# Editing a nanobody against adenylate kinase

The target is adenylate kinase from Actinomycetes: MALSLVVPIFGPPAAGKTTLTLRLGSASGRRVFRLREHVSKEVLAATATSSEQLGWIDEFTVAEALRSYFKAAHDDPDVHTVLLDNFPGSANQVDQLLTTLWMLTPTPHIEAIEVVTDVRTLKQRARNRKVCHRCERDPISDPRLPAIPSSDDPWQCAHCGSLLHPRRGDSPRLLKARMQRYHHTAAGIRAGFTDSGITVTQLDTTNTIDGAAELLAPLLISRSRSL

The starting nanobody, numbered sequentially along its chain: QVQLVESGGGSVQAGGSLRLSCAASGVLSGIVIMGWFRQAPGKQREFVAAIRTSDGKTYYADSVKGRFTITRDNAKNTMYLQMDSLKPEDTAVYYCNAKKRASGGGFEDYWGQGTQVTVSS

Backbone model:
Amino acid sequence: MALSLVVPIFGPPAAGKTTLTLRLGSASGRRVFRLREHVSKEVLAATATSSEQLGWIDEFTVAEALRSYFKAAHDDPDVHTVLLDNFPGSANQVDQLLTTLWMLTPTPHIEAIEVVTDVRTLKQRARNRKVCHRCERDPISDPRLPAIPSSDDPWQCAHCGSLLHPRRGDSPRLLKARMQRYHHTAAGIRAGFTDSGITVTQLDTTNTIDGAAELLAPLLISRSRSL
Amino acid sequence: QVQLVESGGGSVQAGGSLRLSCAASGVLSGIVIMGWFRQAPGKQREFVAAIRTSDGKTYYADSVKGRFTITRDNAKNTMYLQMDSLKPEDTAVYYCNAKKRASGGGFEDYWGQGTQVTVSS
Repeated sequence: MALSLVVPIFGPPAAGKTTLTLRLGSASGRRVFRLREHVSKEVLAATATSSEQLGWIDEFTVAEALRSYFKAAHDDPDVHTVLLDNFPGSANQVDQLLTTLWMLTPTPHIEAIEVVTDVRTLKQRARNRKVCHRCERDPISDPRLPAIPSSDDPWQCAHCGSLLHPRRGDSPRLLKARMQRYHHTAAGIRAGFTDSGITVTQLDTTNTIDGAAELLAPLLISRSRSL
Repeated sequence: QVQLVESGGGSVQAGGSLRLSCAASGVLSGIVIMGWFRQAPGKQREFVAAIRTSDGKTYYADSVKGRFTITRDNAKNTMYLQMDSLKPEDTAVYYCNAKKRASGGGFEDYWGQGTQVTVSS
């Protein structure tokens, strides 16, 4: 069965979006789209790091990444569902996503998810989040995937034994800037979906990310079968 | 439940213009996107243009940007595709499409029968 479900997942920084997609994306027939994984090392390096840029990738690069990815996903008979981790990030990116998906025949179902989390929990998760530079060989040395610490040492990677590090984007200055960007863009993202007849479902991760994943799992199963 | 009828196809010389129309009838509540696809012989059907019914925002395939214009007359439930600066590569059967909201967060596709556009060099 061809691609039948697309799940954009957006929300504030440190809300658990990547943990959620890692957990849900491991099921058969599911794939996870992370924009940074579909962009050249040169583009990543050019956009890296200032609070003003916040890792912003230009419109042309985004459009080409989406077009290439979803053509490949559409053509792959083993792919039924794509989860988009932390995308879209703006109203313009909603339009780019919808344009890409409307090029597909048939058009997949779209289930937009906004993760909601209280501010205290966001700050605590950002302080505690660790990454592994060895397991995640990021092209510009800015790994973002959450690492699992060893039971013996919370600063040791359970997978490879290497020292874990805080995620760079979770520094207080960068986290504040990322929250401000989210506050400025979220209404436009919601409007972009609802104006196109796509409901935005809110998913609360304040208590646990695992509990939120359990709430979302039946929805994903139901929607992937309705084509 | 939704019927779409295309008109306005025909033959034209390269550089010429055509205007396609798509009249919609039936149960039209819940239509959120209308658009055009095309299919050349031996090729897969491809997206051309779309218009969102709520606010009139338009979307175009890269191959037609700047040459084609999609519009909608809400009072007549009719969508138009103005095709200017036509090229032989635009030769295809053009299909009107409407996407209607379905229960469960998906869309139902409705298609017209198609209208032939032929562009001679």

All structures and effects here come from computer predictions of the interface, not from measurements.

## The CDR loops and the target surface around W102

Problem: What do I33→P in CDR1 and G105→S in CDR3 do together?

Solution: The variant ranks about the same as its parent, the starting design, and neither edit is kept. Proline rests against target W102 as isoleucine did. Serine adds hydrogen bonds to target H109, I110, E111 and R223, yet these extra contacts bring no net gain.

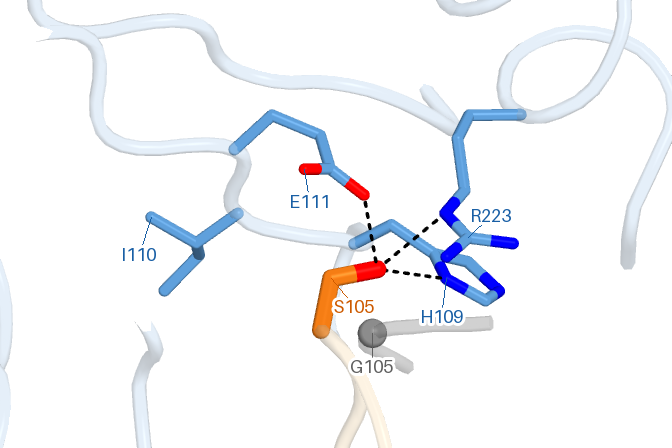
G105→S beside target H109, I110, E111 and R223, with the old residue gray, the new one orange and the target blue. Dashes in these pictures mark polar contacts in a single prediction; the text counts only contacts that most of the models share.

Problem: Does K57→R in CDR2 make a difference?

Solution: Predicted binding is essentially unchanged, so the parent stays. Both positively charged side chains form a salt bridge with target D95.

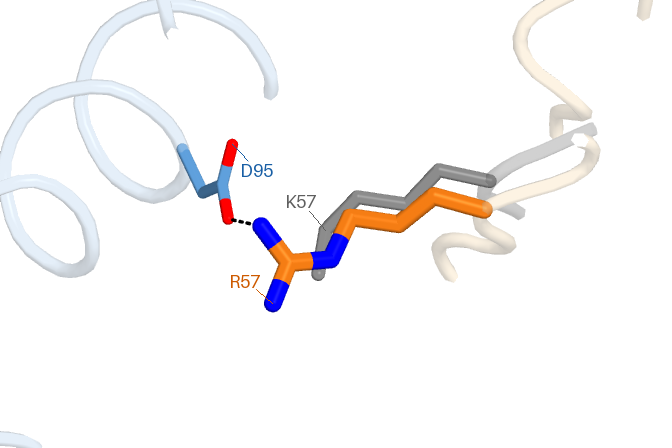
K57→R next to target D95.

Problem: What if K57→R comes with I33→M?

Solution: This variant ranks better and becomes the parent. Methionine keeps the contact with target W102, while R57 switches its salt bridge from target D95 to E59. Binder R52 gains a hydrogen bond to target T99, and binder K99 gains one to the backbone of W102. Since K57→R alone is neutral, the flexible methionine probably matters, by itself or together with arginine.

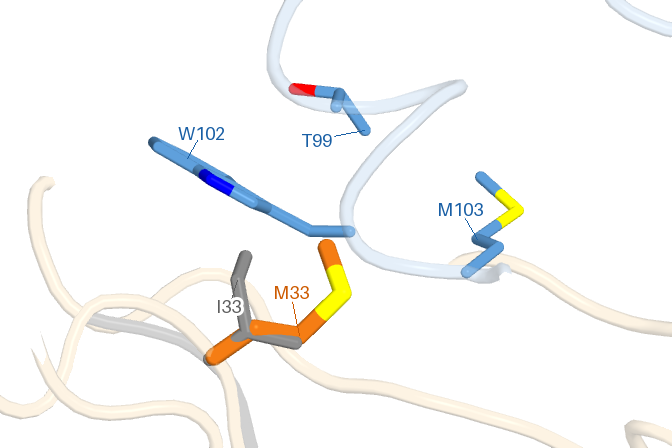
I33→M near target T99, W102 and M103, with the old binder laid onto the new pose.

Problem: How does R52→H in CDR2 fare?

Solution: It is a poorer predicted binder, and R52 stays. Histidine lies against target W102 instead of hydrogen bonding to T99, perhaps because it lacks arginine's reach. Binder R57 also moves from target E59 to D95.

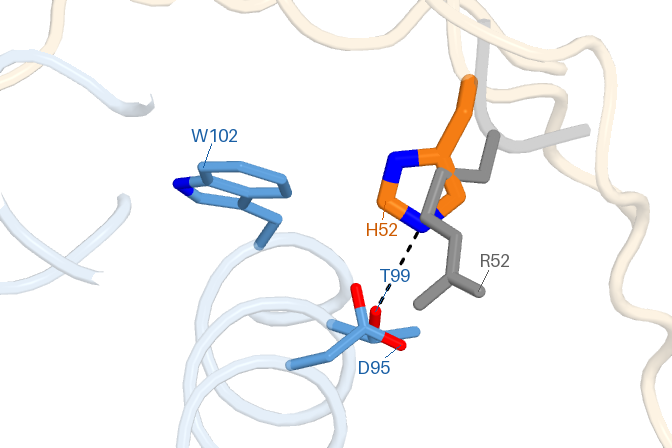
R52→H among target D95, T99 and W102.

## CDR3 and the target loop from L104 to I110

Problem: What follows from G105→T and F107→Y, both in CDR3?

Solution: Predicted binding is weaker, and both edits are dropped. Threonine loses glycine's backbone hydrogen bond with target I110. Tyrosine still meets target W102, T107 and I198, but no longer I110. Either the branched threonine or tyrosine's added hydroxyl could be responsible.

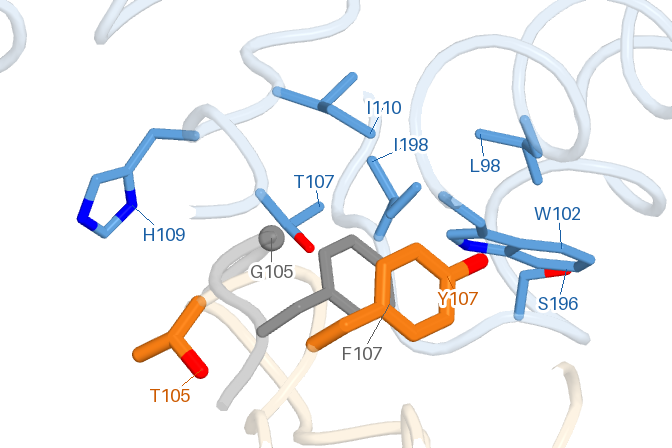
F107→Y and G105→T with target W102, T107, H109, I110 and I198.

Problem: What is the effect of D109→S in CDR3?

Solution: The variant ranks far worse and is set aside. Aspartate hydrogen bonds to the backbone of target T107, whereas serine finds no lasting partner. The binder shifts, losing the R57 salt bridge and the bonds from its K99 to the target backbone at W102 and L104. This suggests that aspartate helps hold the wider interface in position.

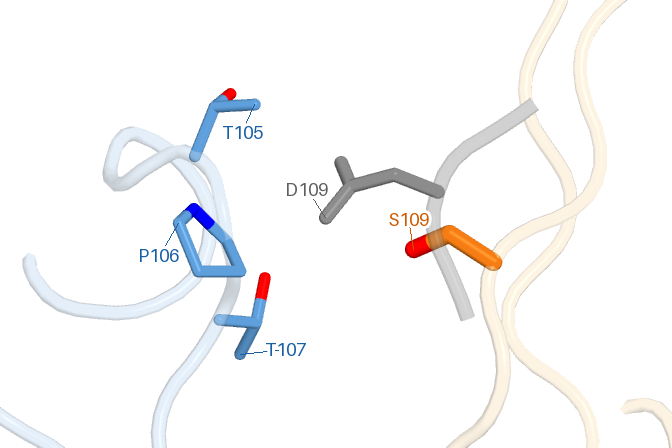
D109→S beside target T105, P106 and T107.

Problem: How do the neighbouring CDR3 edits G106→S and F107→R compare with the parent?

Solution: They come out far behind in the prediction and are not kept. Serine, like glycine, only grazes target H109. Arginine makes glancing contact where phenylalanine nestled among target W102, T107, I110 and I198, and the binder changes position. A charged side chain probably suits this largely hydrophobic patch poorly.

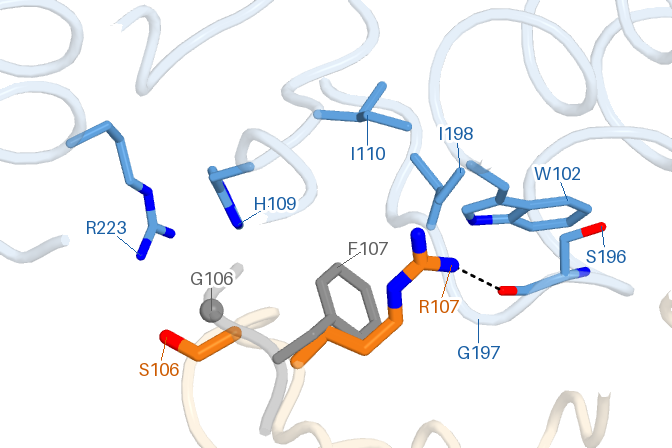
F107→R and G106→S near target W102, H109, I110 and I198, with the old binder laid onto the new pose.

Problem: What happens with D109→H?

Solution: Predicted binding is far weaker, so aspartate stays. A bulkier, mostly neutral ring replaces the carboxylate that bonded to the backbone of target T107. The variant cannot be placed reliably on the target, leaving its contacts unknown.

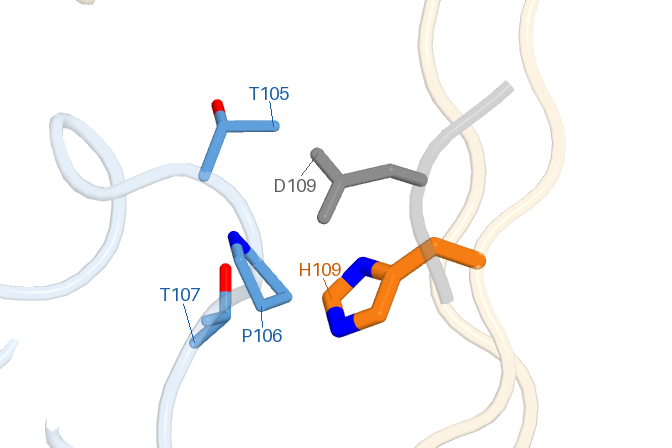
D109→H with target T105, P106 and T107.

Problem: And what about D109→E?

Solution: It ranks level with the parent, which is retained. Glutamate preserves the bond to the backbone of target T107 and adds contacts with target T105 and P106. Set beside serine and histidine, it suggests that the carboxylate matters more than side-chain length.

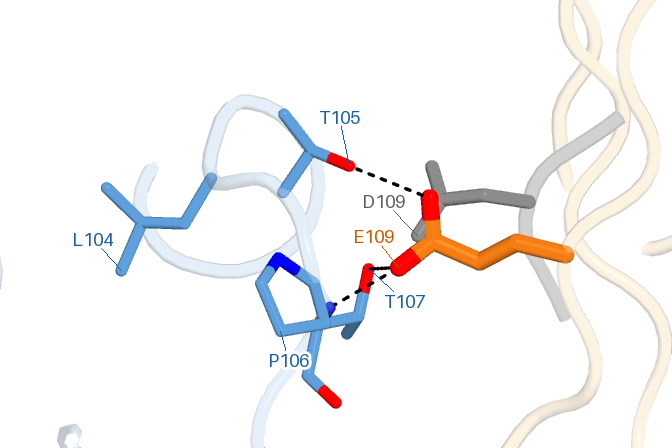
D109→E along target L104, T105, P106 and T107.

Problem: Where does F107→I place the design?

Solution: It falls far behind in the prediction, and phenylalanine stays. Isoleucine loses the packing against target W102, T107, I110 and I198 and merely brushes H109. Hydrogen bonds from binder R52 and G105 also disappear. Hydrophobicity alone seems insufficient here, with the size and flat shape of the ring probably contributing.

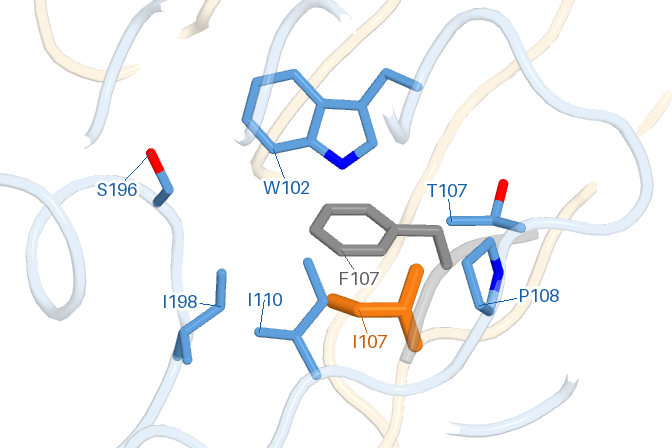
F107→I amid target W102, T107, I110 and I198.

Problem: What comes of pairing R101→Y with D109→G in CDR3?

Solution: The result is a much poorer predicted binder and is discarded. In the parent, R101 touches target S196 and D109 bonds to target T107, but the variant has no dependable modelled arrangement. Losing the carboxylate may be explanation enough, so tyrosine's effect is unknown.

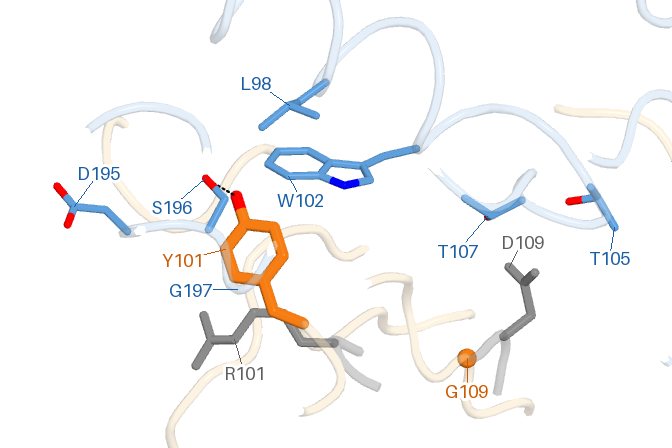
R101→Y and D109→G with target T105, T107, D195 and S196.

## CDR1, CDR2 and the patch around target W102

Problem: Do M33→F in CDR1 and D55→N in CDR2 change the ranking?

Solution: The ranking hardly moves, and the parent stays. Phenylalanine keeps target W102 and also reaches M103, while asparagine skims target D95, where aspartate had no stable contact. Binder R52 loses its bond to target T99, so gains and losses may cancel.

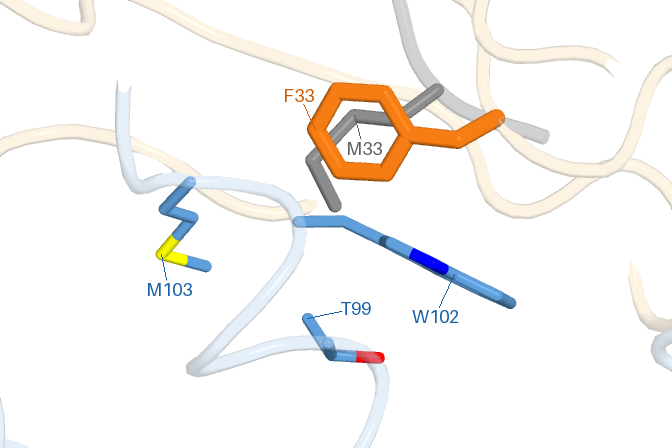
M33→F beside target T99, W102 and M103.

Problem: How does the design respond to R57→P in CDR2 with F107→D in CDR3?

Solution: The pair is expected to hurt greatly and is dropped. No trustworthy placement emerges. Proline cannot make arginine's salt bridge to target E59, and aspartate puts a charge where phenylalanine met hydrophobic residues. Either could contribute.

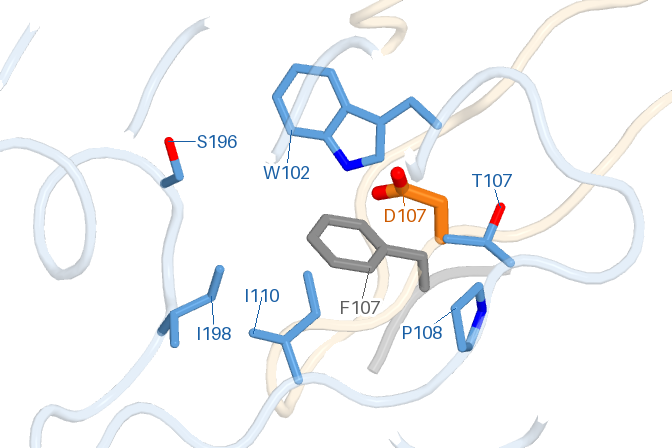
F107→D near target W102, T107, I110 and I198.

Problem: What do M33→L and R57→K do in combination?

Solution: The variant ranks worse, so M33 and R57 remain. Leucine still touches target W102, but lysine pairs with target D95 instead of E59. Binder R52 and K99 lose hydrogen bonds to target T99 and L104, respectively. Even conservative edits appear able to disturb neighbouring contacts, though neither is isolated here.

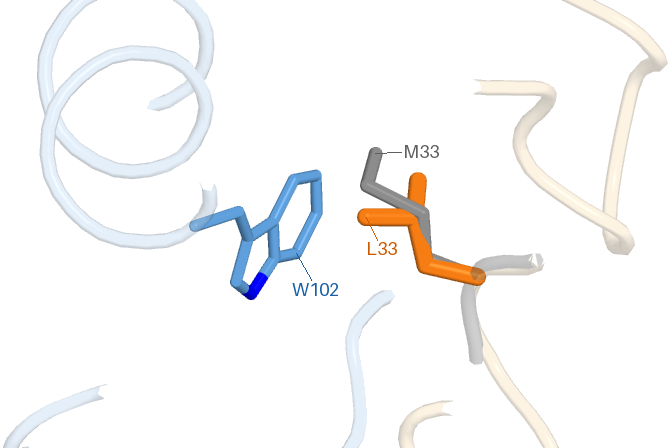
M33→L at target W102, with the old binder laid onto the new pose.

## The CDR3 tip between target H109 and G197

Problem: What does G104→P in CDR3 do?

Solution: Predicted binding is stronger, and this variant becomes the parent. Proline gives up glycine's backbone bond to target H109 and touches the target only lightly, and binder R101 leaves target S196. However, the adjacent binder G105 gains backbone hydrogen bonds to target H109 and G197. Proline restricts the backbone, so it may favor a loop shape that presents its neighbour well.

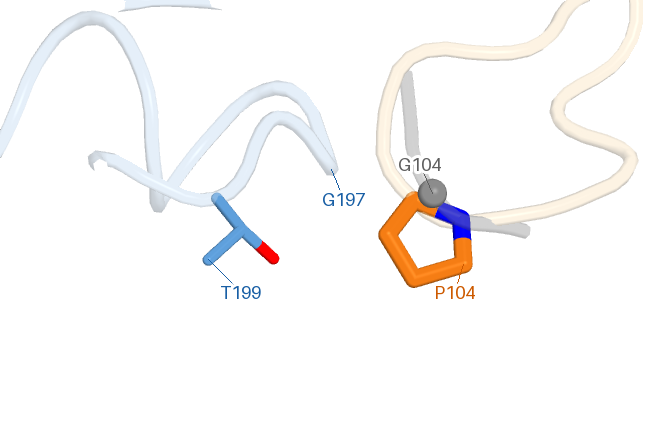
G104→P near target G197 and T199.

Problem: How does G106→S fare alone on this parent?

Solution: It comes out ahead in the prediction and is carried forward. Serine hydrogen bonds to target H109, which glycine scarcely reached. Binder M33 gains contact with target T99, and binder R101 bonds to the backbone of target D195. The earlier setback with G106→S therefore probably reflects F107→R, although that parent also lacked P104.

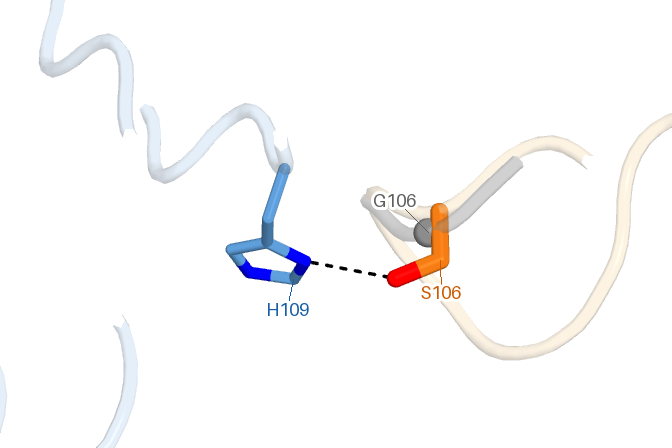
G106→S beside target H109.

Problem: What results from Y59→E in CDR2 together with F107→L in CDR3?

Solution: The variant is a poorer predicted binder, and the parent stands. Glutamate keeps tyrosine's contacts with target T99 and M103, while leucine keeps target W102 and T107 but loses I198. Binder R52 and R57 gain salt bridges to target D95, yet binder K65 comes close to the similarly charged target R67. Reduced packing or repulsion could explain the outcome, and the two edits cannot be separated.

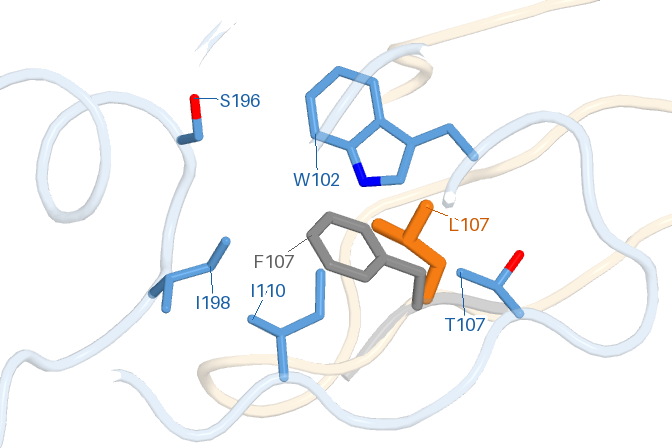
F107→L among target W102, T107, I110 and I198.

## The whole interface

The best design carries I33→M, K57→R, G104→P and G106→S. It ranks far better than the start, and its interface is predicted with confidence.

Its sequence is: QVQLVESGGGSVQAGGSLRLSCAASGVLSGIVMMGWFRQAPGKQREFVAAIRTSDGRTYYADSVKGRFTITRDNAKNTMYLQMDSLKPEDTAVYYCNAKKRASPGSFEDYWGQGTQVTVSS

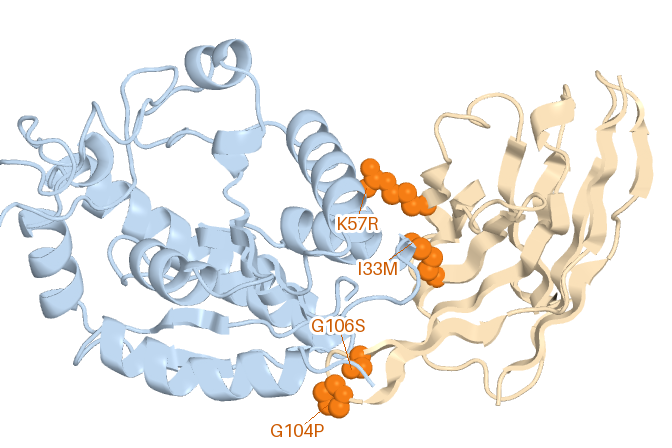
The final complex, with the target pale blue, the binder pale orange and the side chains that differ from the start as orange spheres.

The predictions favor a binder that surrounds target W102, here with V32, M33, K99 and F107. At binder position 107 they prefer phenylalanine: isoleucine ranks far worse, and every paired edit that replaces it also falls behind. At binder position 109 they favor an acidic side chain, aspartate or glutamate, facing the target loop at T105 to T107.

In CDR1 and CDR2, the favored combination is methionine at 33 with arginine at 57, which pairs with target E59, plus arginine at 52 to reach target T99. At the CDR3 tip, it is proline at 104, glycine at 105 for backbone hydrogen bonds, and serine at 106 for target H109.

The predictions argue against removing the acid at binder position 109, placing a charged or aliphatic side chain at 107, or exchanging R52 for histidine. Added contacts alone do not guarantee stronger predicted binding, and the edits that come out ahead all leave those three residues in place.